# Designing a nanobody against a strand face of a bacterial SSB

The target is a single-stranded DNA-binding protein from Bacteroidales, and the sequence shown may be one domain of it: MDRSLNRIELRGNVGQDARINKVGENTVARFNVATNETYKDRSGNLKEETTWHTVTAWNGKGMPDFARIKKGVCVYVLGRLRQNRYTNAEGEEKVFYEVLASRVSLEEP

The binder is a nanobody, and its starting sequence, numbered straight along the chain, is: QVQLQESGGGLVQAGGSLRLSCAASGSILGNDLLTWYRQAPGKQREWVATMKGDDMLFYASSVEGRFTLSRDNAKNTVYLQMNSLKPEDTAVYYCNLDTLFPGYWGQGTQVTVSS

In silico complex, binder last:
Amino acid sequence: MDRSLNRIELRGNVGQDARINKVGENTVARFNVATNETYKDRSGNLKEETTWHTVTAWNGKGMPDFARIKKGVCVYVLGRLRQNRYTNAEGEEKVFYEVLASRVSLEEP
Amino acid sequence: QVQLQESGGGLVQAGGSLRLSCAASGSILGNDLLTWYRQAPGKQREWVATMKGDDMLFYASSVEGRFTLSRDNAKNTVYLQMNSLKPEDTAVYYCNLDTLFPGYWGQGTQVTVSS
Repeated sequence: MDRSLNRIELRGNVGQDARINKVGENTVARFNVATNETYKDRSGNLKEETTWHTVTAWNGKGMPDFARIKKGVCVYVLGRLRQNRYTNAEGEEKVFYEVLASRVSLEEP
Repeated sequence: QVQLQESGGGLVQAGGSLRLSCAASGSILGNDLLTWYRQAPGKQREWVATMKGDDMLFYASSVEGRFTLSRDNAKNTVYLQMNSLKPEDTAVYYCNLDTLFPGYWGQGTQVTVSS
């Protein structure tokens, strides 16, 4: 059987301090990363598009001290895309995506 | 703003069962952590179980095999099914919803297990 590929790499800035929780003997960090793309439209105007990525990182190999994941910090994230379903208060089924990190590195500006 | 309401507590004899509910006034997202804690009088709050999404479930060793998490997404409610209850399970049970922004706590529901 052919193997599927599910790999996400991000380099961007943390939107707010990572949310850190202890779950039994494990620790999880959850945070958003902004990535930006600059392009010119048909009129020659510079446009910027920002995409927000929700990242989940469990403690272990390849992870920094989670307390260092602060608002504005530049991070590199290697992980995979996970789809989650949920039902909102109006009864509508929605889809939520996250990056499940296998590595998070803090990068110097 | 999310409000949480626990229910389902009460008095039960050892070996019995209870199902606790944690009803949220807003959506519980796939990246949110919903955690049950318990606190007996004079003791520190103890982690019981955590659910992330609908497929990542974690249990304290003291309750594993006896307690089961589940959820009803249409009602934004998470359940803690507690079987084979012991007097040591007597505590106020709290649910906590931890989002990327604020965390929210319910007010607690009392569980009392008599011998």

Single-stranded DNA-binding proteins coat and protect exposed DNA strands during replication and repair. The structures here are computed models, and every verdict on binding is a prediction drawn from how well a modelled interface scores; nothing has been measured.

The site is mostly a face of β-strands. It carries positive charge at the target's R19, R30 and R82, one acid at E98, and aromatic or greasy surface at V23, W58, Y86 and F96. In the starting model, CDR1 of the binder lies along Y86, R30 and F96, CDR2 covers V23, T56, W58 and R82, and CDR3 reaches R19 and R30. Binder W47, from the framework, rests against the target's V23 and G24.

Each trial mutates the incumbent, the best design so far, and a variant replaces it only if it comes out ahead in the prediction.

## CDR1 along R30 and Y86

Trial 1 is N to I at position 31, in CDR1. Predicted affinity is far lower, and the incumbent stays. In the incumbent, N31 makes a backbone hydrogen bond to the target's R30, while its side chain lies against T54 and F96. With I31 the model yields no interface reliable enough to read contacts from. One plausible reason is that isoleucine swaps a polar side chain for a purely greasy one at a spot with polar neighbors.

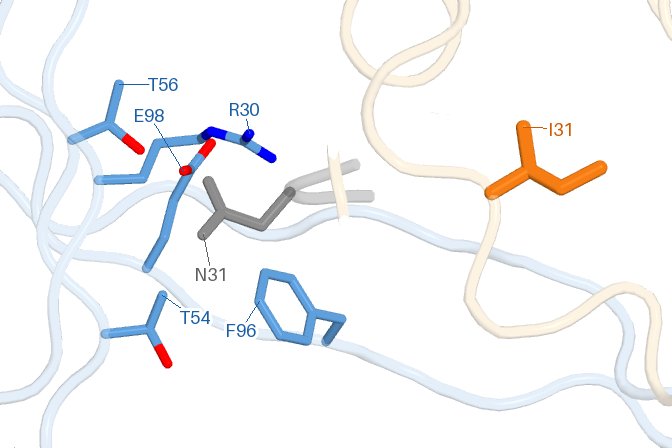
N to I at position 31, with the variant laid onto the earlier design's pose: old side chain gray, new one orange, and target residues R30, T54, T56, F96 and E98 blue. Throughout, dashed lines are the polar contacts of just the one model drawn; the discussion ignores those that don't recur across predictions.

Trial 2 is S to I at position 27, near the start of CDR1. This variant also falls far behind in the prediction, so the incumbent is unchanged. S27 sits against the target's Y86 and N88, and its side chain hydrogen-bonds to the backbone of A89. The I27 model gives no dependable contacts. Isoleucine is larger than serine and cannot form a side-chain hydrogen bond, which probably counts against it here.

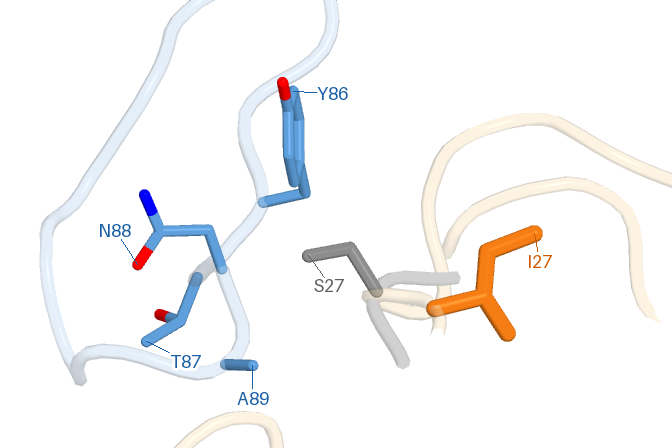
S to I at position 27, with the variant laid onto the earlier design's pose, near target residues Y86, T87, N88 and A89.

## CDR2 beside T56, W58 and R82

Trial 3 is K to Q at position 52, in CDR2. Predicted affinity is higher, and the Q52 design becomes the incumbent. K52 forms a salt bridge with the target's E98 and touches T56, but it also holds its positive charge close to that of R82. Q52 gives up the salt bridge, hydrogen-bonds to T56, W58 and R82, and lies against W58. A neutral polar side chain likely suits this spot because it can bond with R82 instead of repelling it. Elsewhere, S27 now hydrogen-bonds to the backbone of T87, L33 reaches V28, and D55 adds a salt bridge with R80.

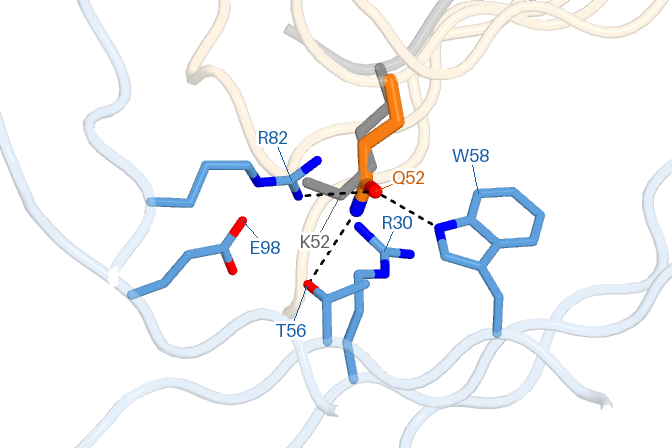
K to Q at position 52, near target residues R30, T56, W58, R82 and E98.

## CDR3 at R19 and R30

Trial 4 combines I to Y at position 28 in CDR1 with D to Y at position 98 and T to Q at position 99, both in CDR3. The combination comes out far behind in the prediction and is dropped. Before the change, I28 only grazes the target's R85 and Y86, and T99 offers a backbone hydrogen bond to R19. D98 does much more: it forms salt bridges with R19 and R30, a hydrogen bond to N21, and a backbone hydrogen bond to R30. No trustworthy contacts emerge for the variant. Tyrosine lacks aspartate's negative charge, a likely handicap between two arginines, but three mutations made together cannot be judged separately.

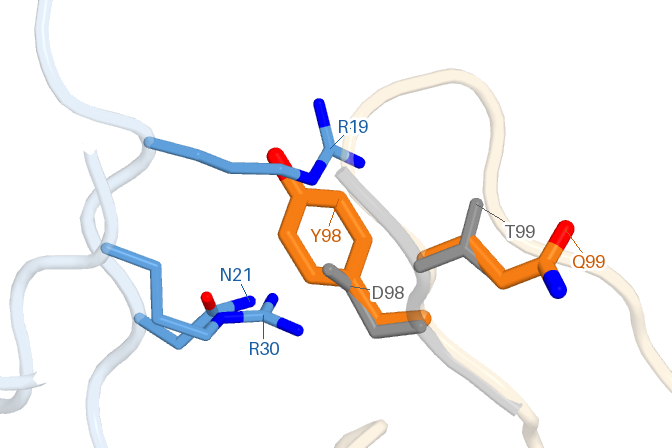
D to Y at position 98 and T to Q at position 99, with the variant laid onto the earlier design's pose, near target residues R19, N21 and R30.

Trial 5 combines Q to W at position 52 with D to W at position 98 and T to S at position 99. Predicted affinity is far lower, and the incumbent holds. The mutations replace Q52, with its hydrogen bonds to T56, W58 and R82, and again remove the acid at 98. The model is too uncertain to show what the new side chains do. Tryptophan is bulky and uncharged, so it is a doubtful stand-in for aspartate, though the share of each mutation remains unknown.

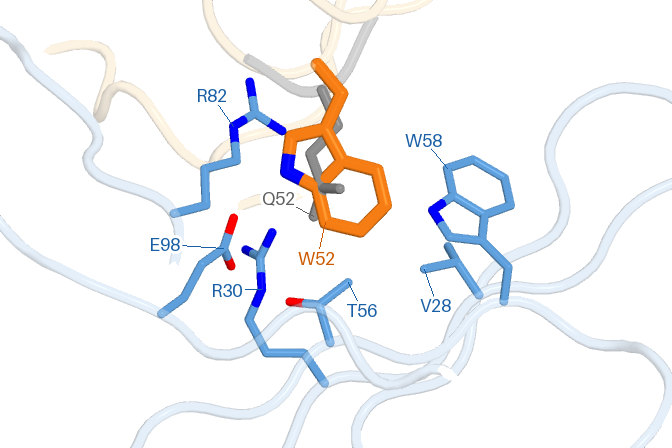
Q to W at position 52, near target residues V28, R30, T56, W58, R82 and E98.

Trial 6 is D to G at position 98, alone. It too lands far behind in the prediction, and the incumbent stays. Glycine has no side chain, so the salt bridges to the target's R19 and R30 and the side-chain bond to N21 have nothing to form them. The variant's interface is again not modelled with confidence. This single mutation suggests that losing the acid is enough for a large predicted drop, which may also account for much of the two preceding results.

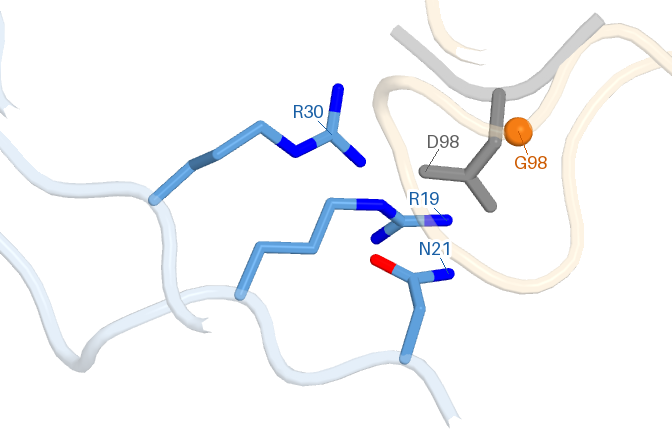
D to G at position 98, with the variant laid onto the earlier design's pose, near target residues R19, N21 and R30.

## The two flanks, S27 and F58

Trial 7 is S to T at position 27. Predicted affinity is lower, though not drastically, and the incumbent is kept. S27 lies against the target's Y86 and hydrogen-bonds to the backbone of T87; T27 merely grazes Y86. Nearby, I28 gains contact with Y86 and N31 with E98, but L29 leaves Y86, and the backbone hydrogen bonds from N31 to R30 and from F101 to R19 disappear. Threonine keeps the hydroxyl, so its extra bulk may be what fits poorly.

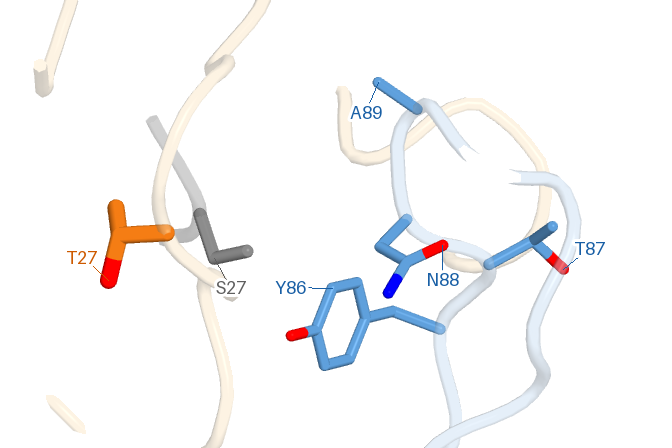
S to T at position 27, near target residues Y86, T87, N88 and A89.

Trial 8 is F to G at position 58, at the far end of CDR2. The variant is predicted to bind far more weakly and is not carried forward. F58 spreads over the target's V23, N26 and W58. Glycine offers no side chain to cover them, the likely reason for the drop, and the model finds no convincing replacement contacts.

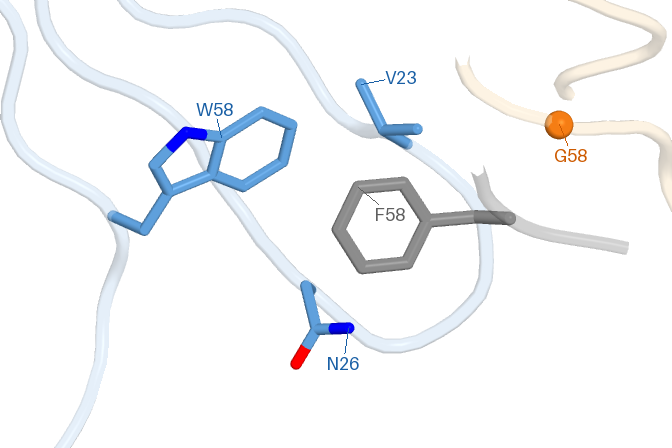
F to G at position 58, near target residues V23, N26 and W58.

## The end of CDR3 and the center of the site

Trial 9 is F to S at position 101, late in CDR3. It comes out ahead in the prediction and becomes the incumbent. In both designs residue 101 meets the target through a backbone hydrogen bond to R19, which a side-chain change can leave intact. Q52 also gains contact with T56. The phenylalanine side chain was making no target contact in the previous incumbent, so little is lost by removing it, but the contacts do not fully explain the gain.

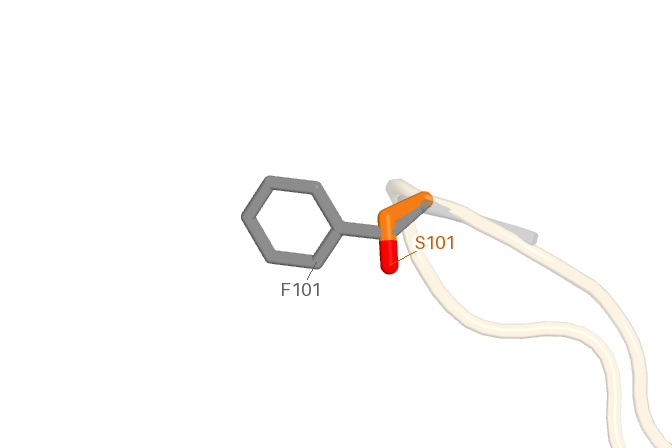
F to S at position 101, where no target residue is close enough to be drawn.

Trial 10 combines L to Y at position 33 in CDR1 with D to T at position 55 and F to Y at position 58, both in CDR2. Predicted affinity is far lower, and the incumbent remains. L33 rests centrally against the target's N21, V28, R30 and W58, D55 forms salt bridges with R80 and R82, and F58 covers V23, N26 and W58. None of the replacements has a reliably modelled contact. Threonine cannot supply the charge that D55 offers the arginines, a probable cost, but the trial does not separate it from the two tyrosines.

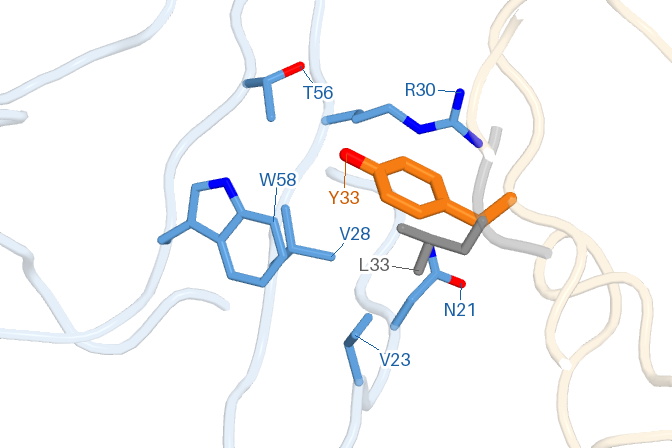
L to Y at position 33, near target residues N21, V23, V28, R30, T56 and W58.

Trial 11 combines L to M at position 34 in CDR1 with P to E at position 102 and G to D at position 103, both in CDR3. The combination is ahead in the prediction and becomes the incumbent. Residue 34 makes no lasting contact with the target before or after, while residues 102 and 103 stay at the margin of R19. The one new contact is a backbone hydrogen bond from T99 to R30. Two acids near a positively charged arginine could help through simple attraction, but no salt bridge from them appears, and the three mutations are not tested apart.

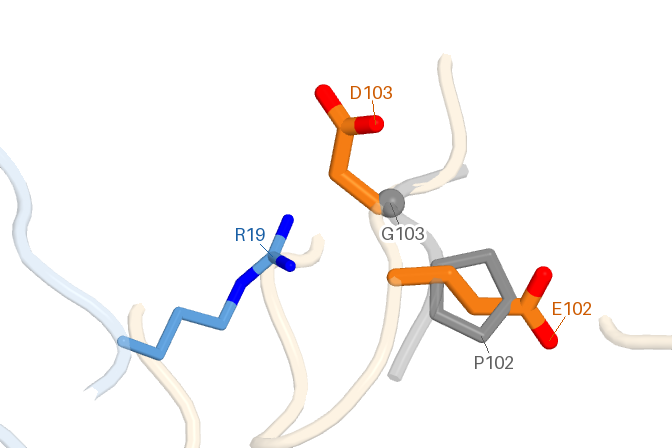
P to E at position 102 and G to D at position 103, near target residue R19.

Trial 12 is S to R at position 101. Predicted affinity is essentially unchanged, so the incumbent keeps its serine. The backbone hydrogen bond to the target's R19 is there with either residue, and neither side chain has a listed role at the interface. That fits a position where the side chain matters little.

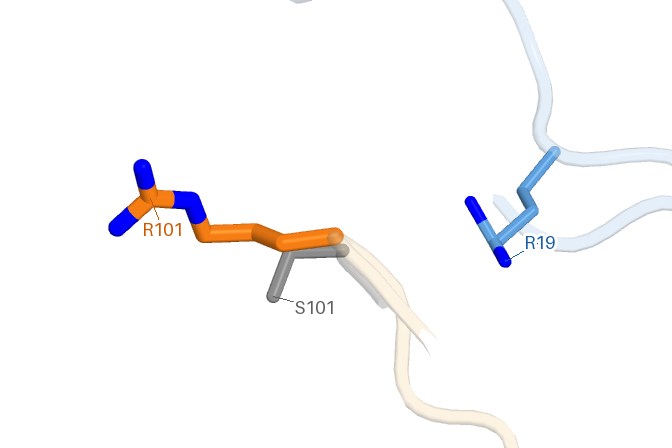
S to R at position 101, near target residue R19.

## F58, D98 and their neighbors

Trial 13 is F to N at position 58. The prediction drops far below the incumbent, which stays. Where F58 covers the target's V23, N26 and W58, N58 keeps only V23, and both L33 and Q52 lose their contact with W58. Asparagine is smaller and polar, so it probably cannot replace the broad greasy surface of phenylalanine.

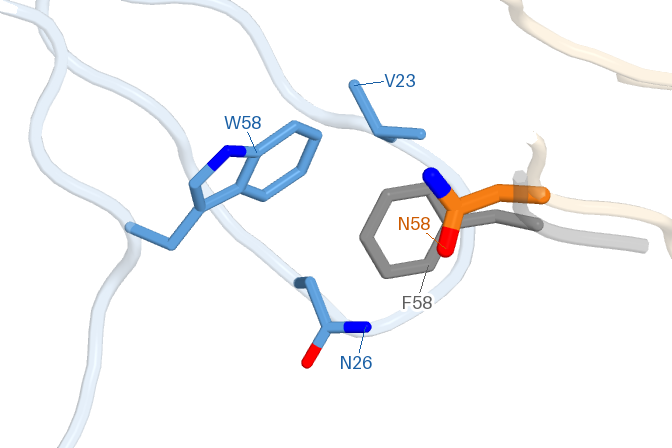
F to N at position 58, near target residues V23, N26 and W58.

Trial 14 combines L to S at position 29 in CDR1, F to I at position 58 in CDR2 and D to E at position 98 in CDR3. The combination is predicted to be far weaker, and the incumbent is retained. S29 keeps the target's F96 but loses Y86, and I58 keeps only W58. E98 holds its salt bridge with R19 and the backbone bond to R30, yet loses the salt bridge with R30 and the bond to N21. S27 also leaves Y86, and L33 leaves W58. Glutamate has the same charge as aspartate but is longer, so length may matter at 98; the blame cannot be divided among the three.

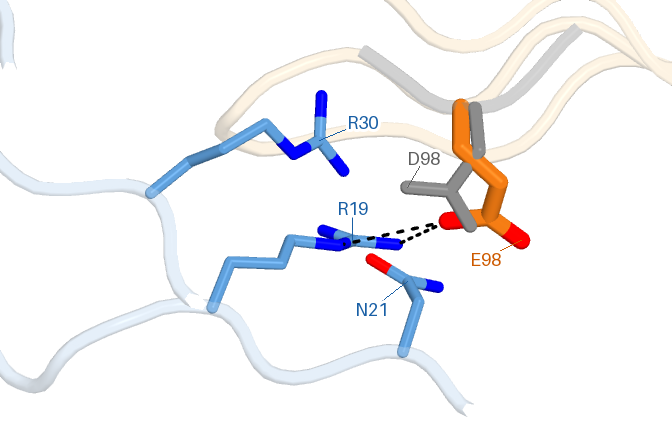
D to E at position 98, near target residues R19, N21 and R30.

## CDR1 and what it supports

Trial 15 is S to T at position 27, now on the newer incumbent. Predicted affinity is again lower, and serine stays. S27 touches the target's Y86, whereas T27 makes no stable contact. I28 picks up Y86 and F96, and N31 gains a hydrogen bond to E98, but L29 loses Y86, N31 loses its backbone bond to R30, and L33 loses W58. As before, the larger side chain is the likely difficulty.

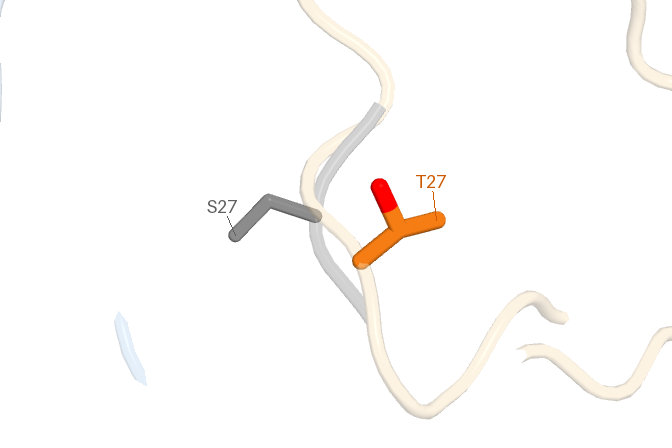
S to T at position 27, with the old binder laid onto the new pose and no target residue close enough to be drawn.

Trial 16 is D to G at position 32. The variant comes out behind in the prediction, and the incumbent stands. Residue 32 only skims the target's R30 in both designs. The visible losses lie elsewhere: L29 leaves Y86, and Q52 loses its contact with T56 and its hydrogen bond to W58. Removing a negative charge near R30 may contribute, although the contacts do not show it directly.

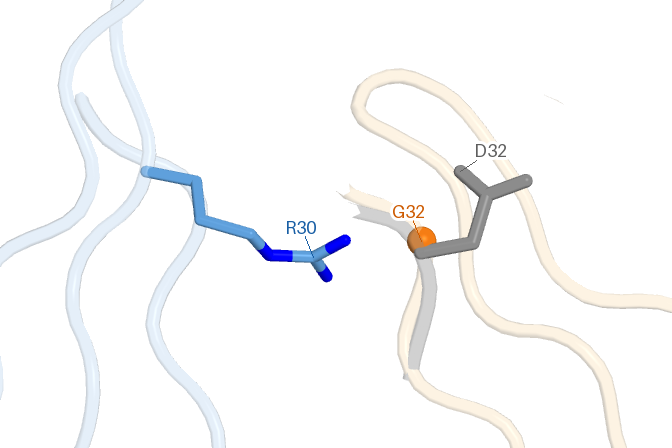
D to G at position 32, near target residue R30.

Trial 17 combines L to R at position 29 in CDR1, G to K at position 53 in CDR2 and D to G at position 98 in CDR3. Predicted affinity is far lower, and the incumbent is kept. R29 still touches the target's Y86 and F96, and K53 gains contact with R82 and N84. G98 retains only its backbone bond to R30. E102 and D103 pick up new bonds to R19, while S101 loses its own, and framework residue N73 loses a hydrogen bond to the backbone of R85. Losing the acid at 98 is the likeliest main cause, since the same mutation alone brought a large predicted drop earlier; the effects of R29 and K53 stay unresolved.

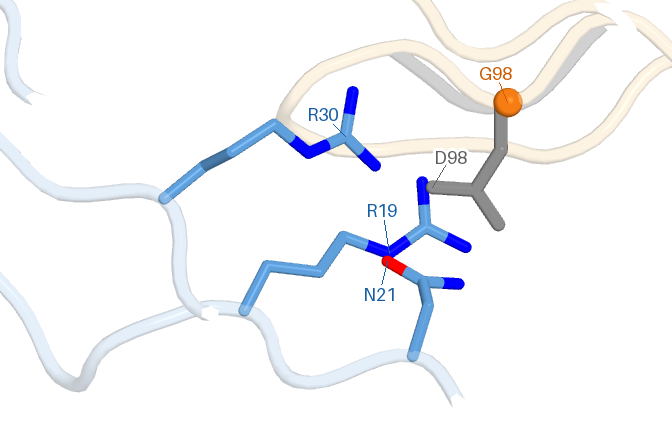
D to G at position 98, near target residues R19, N21 and R30.

## The whole interface

The overall best is the design from trial 11, which carries Q52, S101, M34, E102 and D103. Its predicted affinity is far higher than that of the starting design, and its interface is modelled with confidence. Its sequence is: QVQLQESGGGLVQAGGSLRLSCAASGSILGNDLMTWYRQAPGKQREWVATMQGDDMLFYASSVEGRFTLSRDNAKNTVYLQMNSLKPEDTAVYYCNLDTLSEDYWGQGTQVTVSS

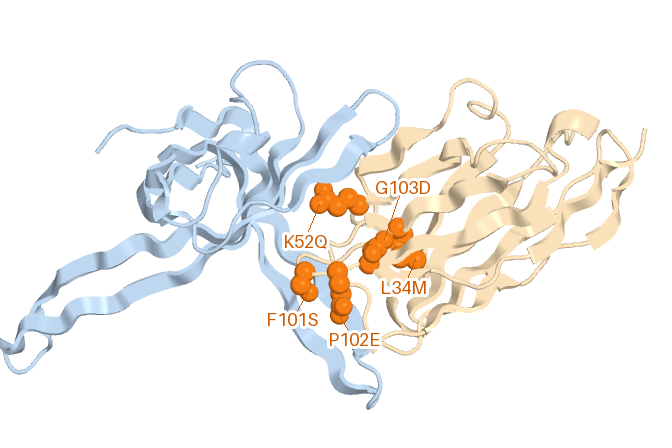
The whole final complex, with the target pale blue, the binder pale orange, and the side chains that differ from the start shown as orange spheres.

## What this target wants from a binder

The predictions favor an acid at position 98, facing the target's R19, R30 and N21. Aspartate is the best residue tried; glycine alone costs a great deal, and tyrosine, tryptophan and glutamate appear only in combinations that fare badly.

Position 58 favors a large aromatic side chain over V23, N26 and W58. Glycine and asparagine each bring a large predicted loss on their own, while tyrosine and isoleucine were tried only alongside other changes.

At position 52, a neutral side chain that can hydrogen-bond is favored over lysine, whose charge sits close to R82. Position 27 favors small, polar serine: threonine is weaker in both trials, and isoleucine much weaker. Position 31 favors asparagine over isoleucine, and position 32 favors aspartate over glycine.

Position 101 works through its backbone, so its side chain has more freedom, with serine predicted better than phenylalanine and about equal to arginine. Acids at 102 and 103 look favorable near R19, but only as a set with M34.

L29, L33 and D55 make sensible contacts, greasy for the first two and charged for the third, yet they were changed only in combinations, so their individual worth is unproven. W47, T50, M56 and L100 also touch the target and were never varied.

What the predictions most advise against is removing the acid at 98, shrinking the aromatic at 58, or placing a greasy, branched side chain at 27 or 31.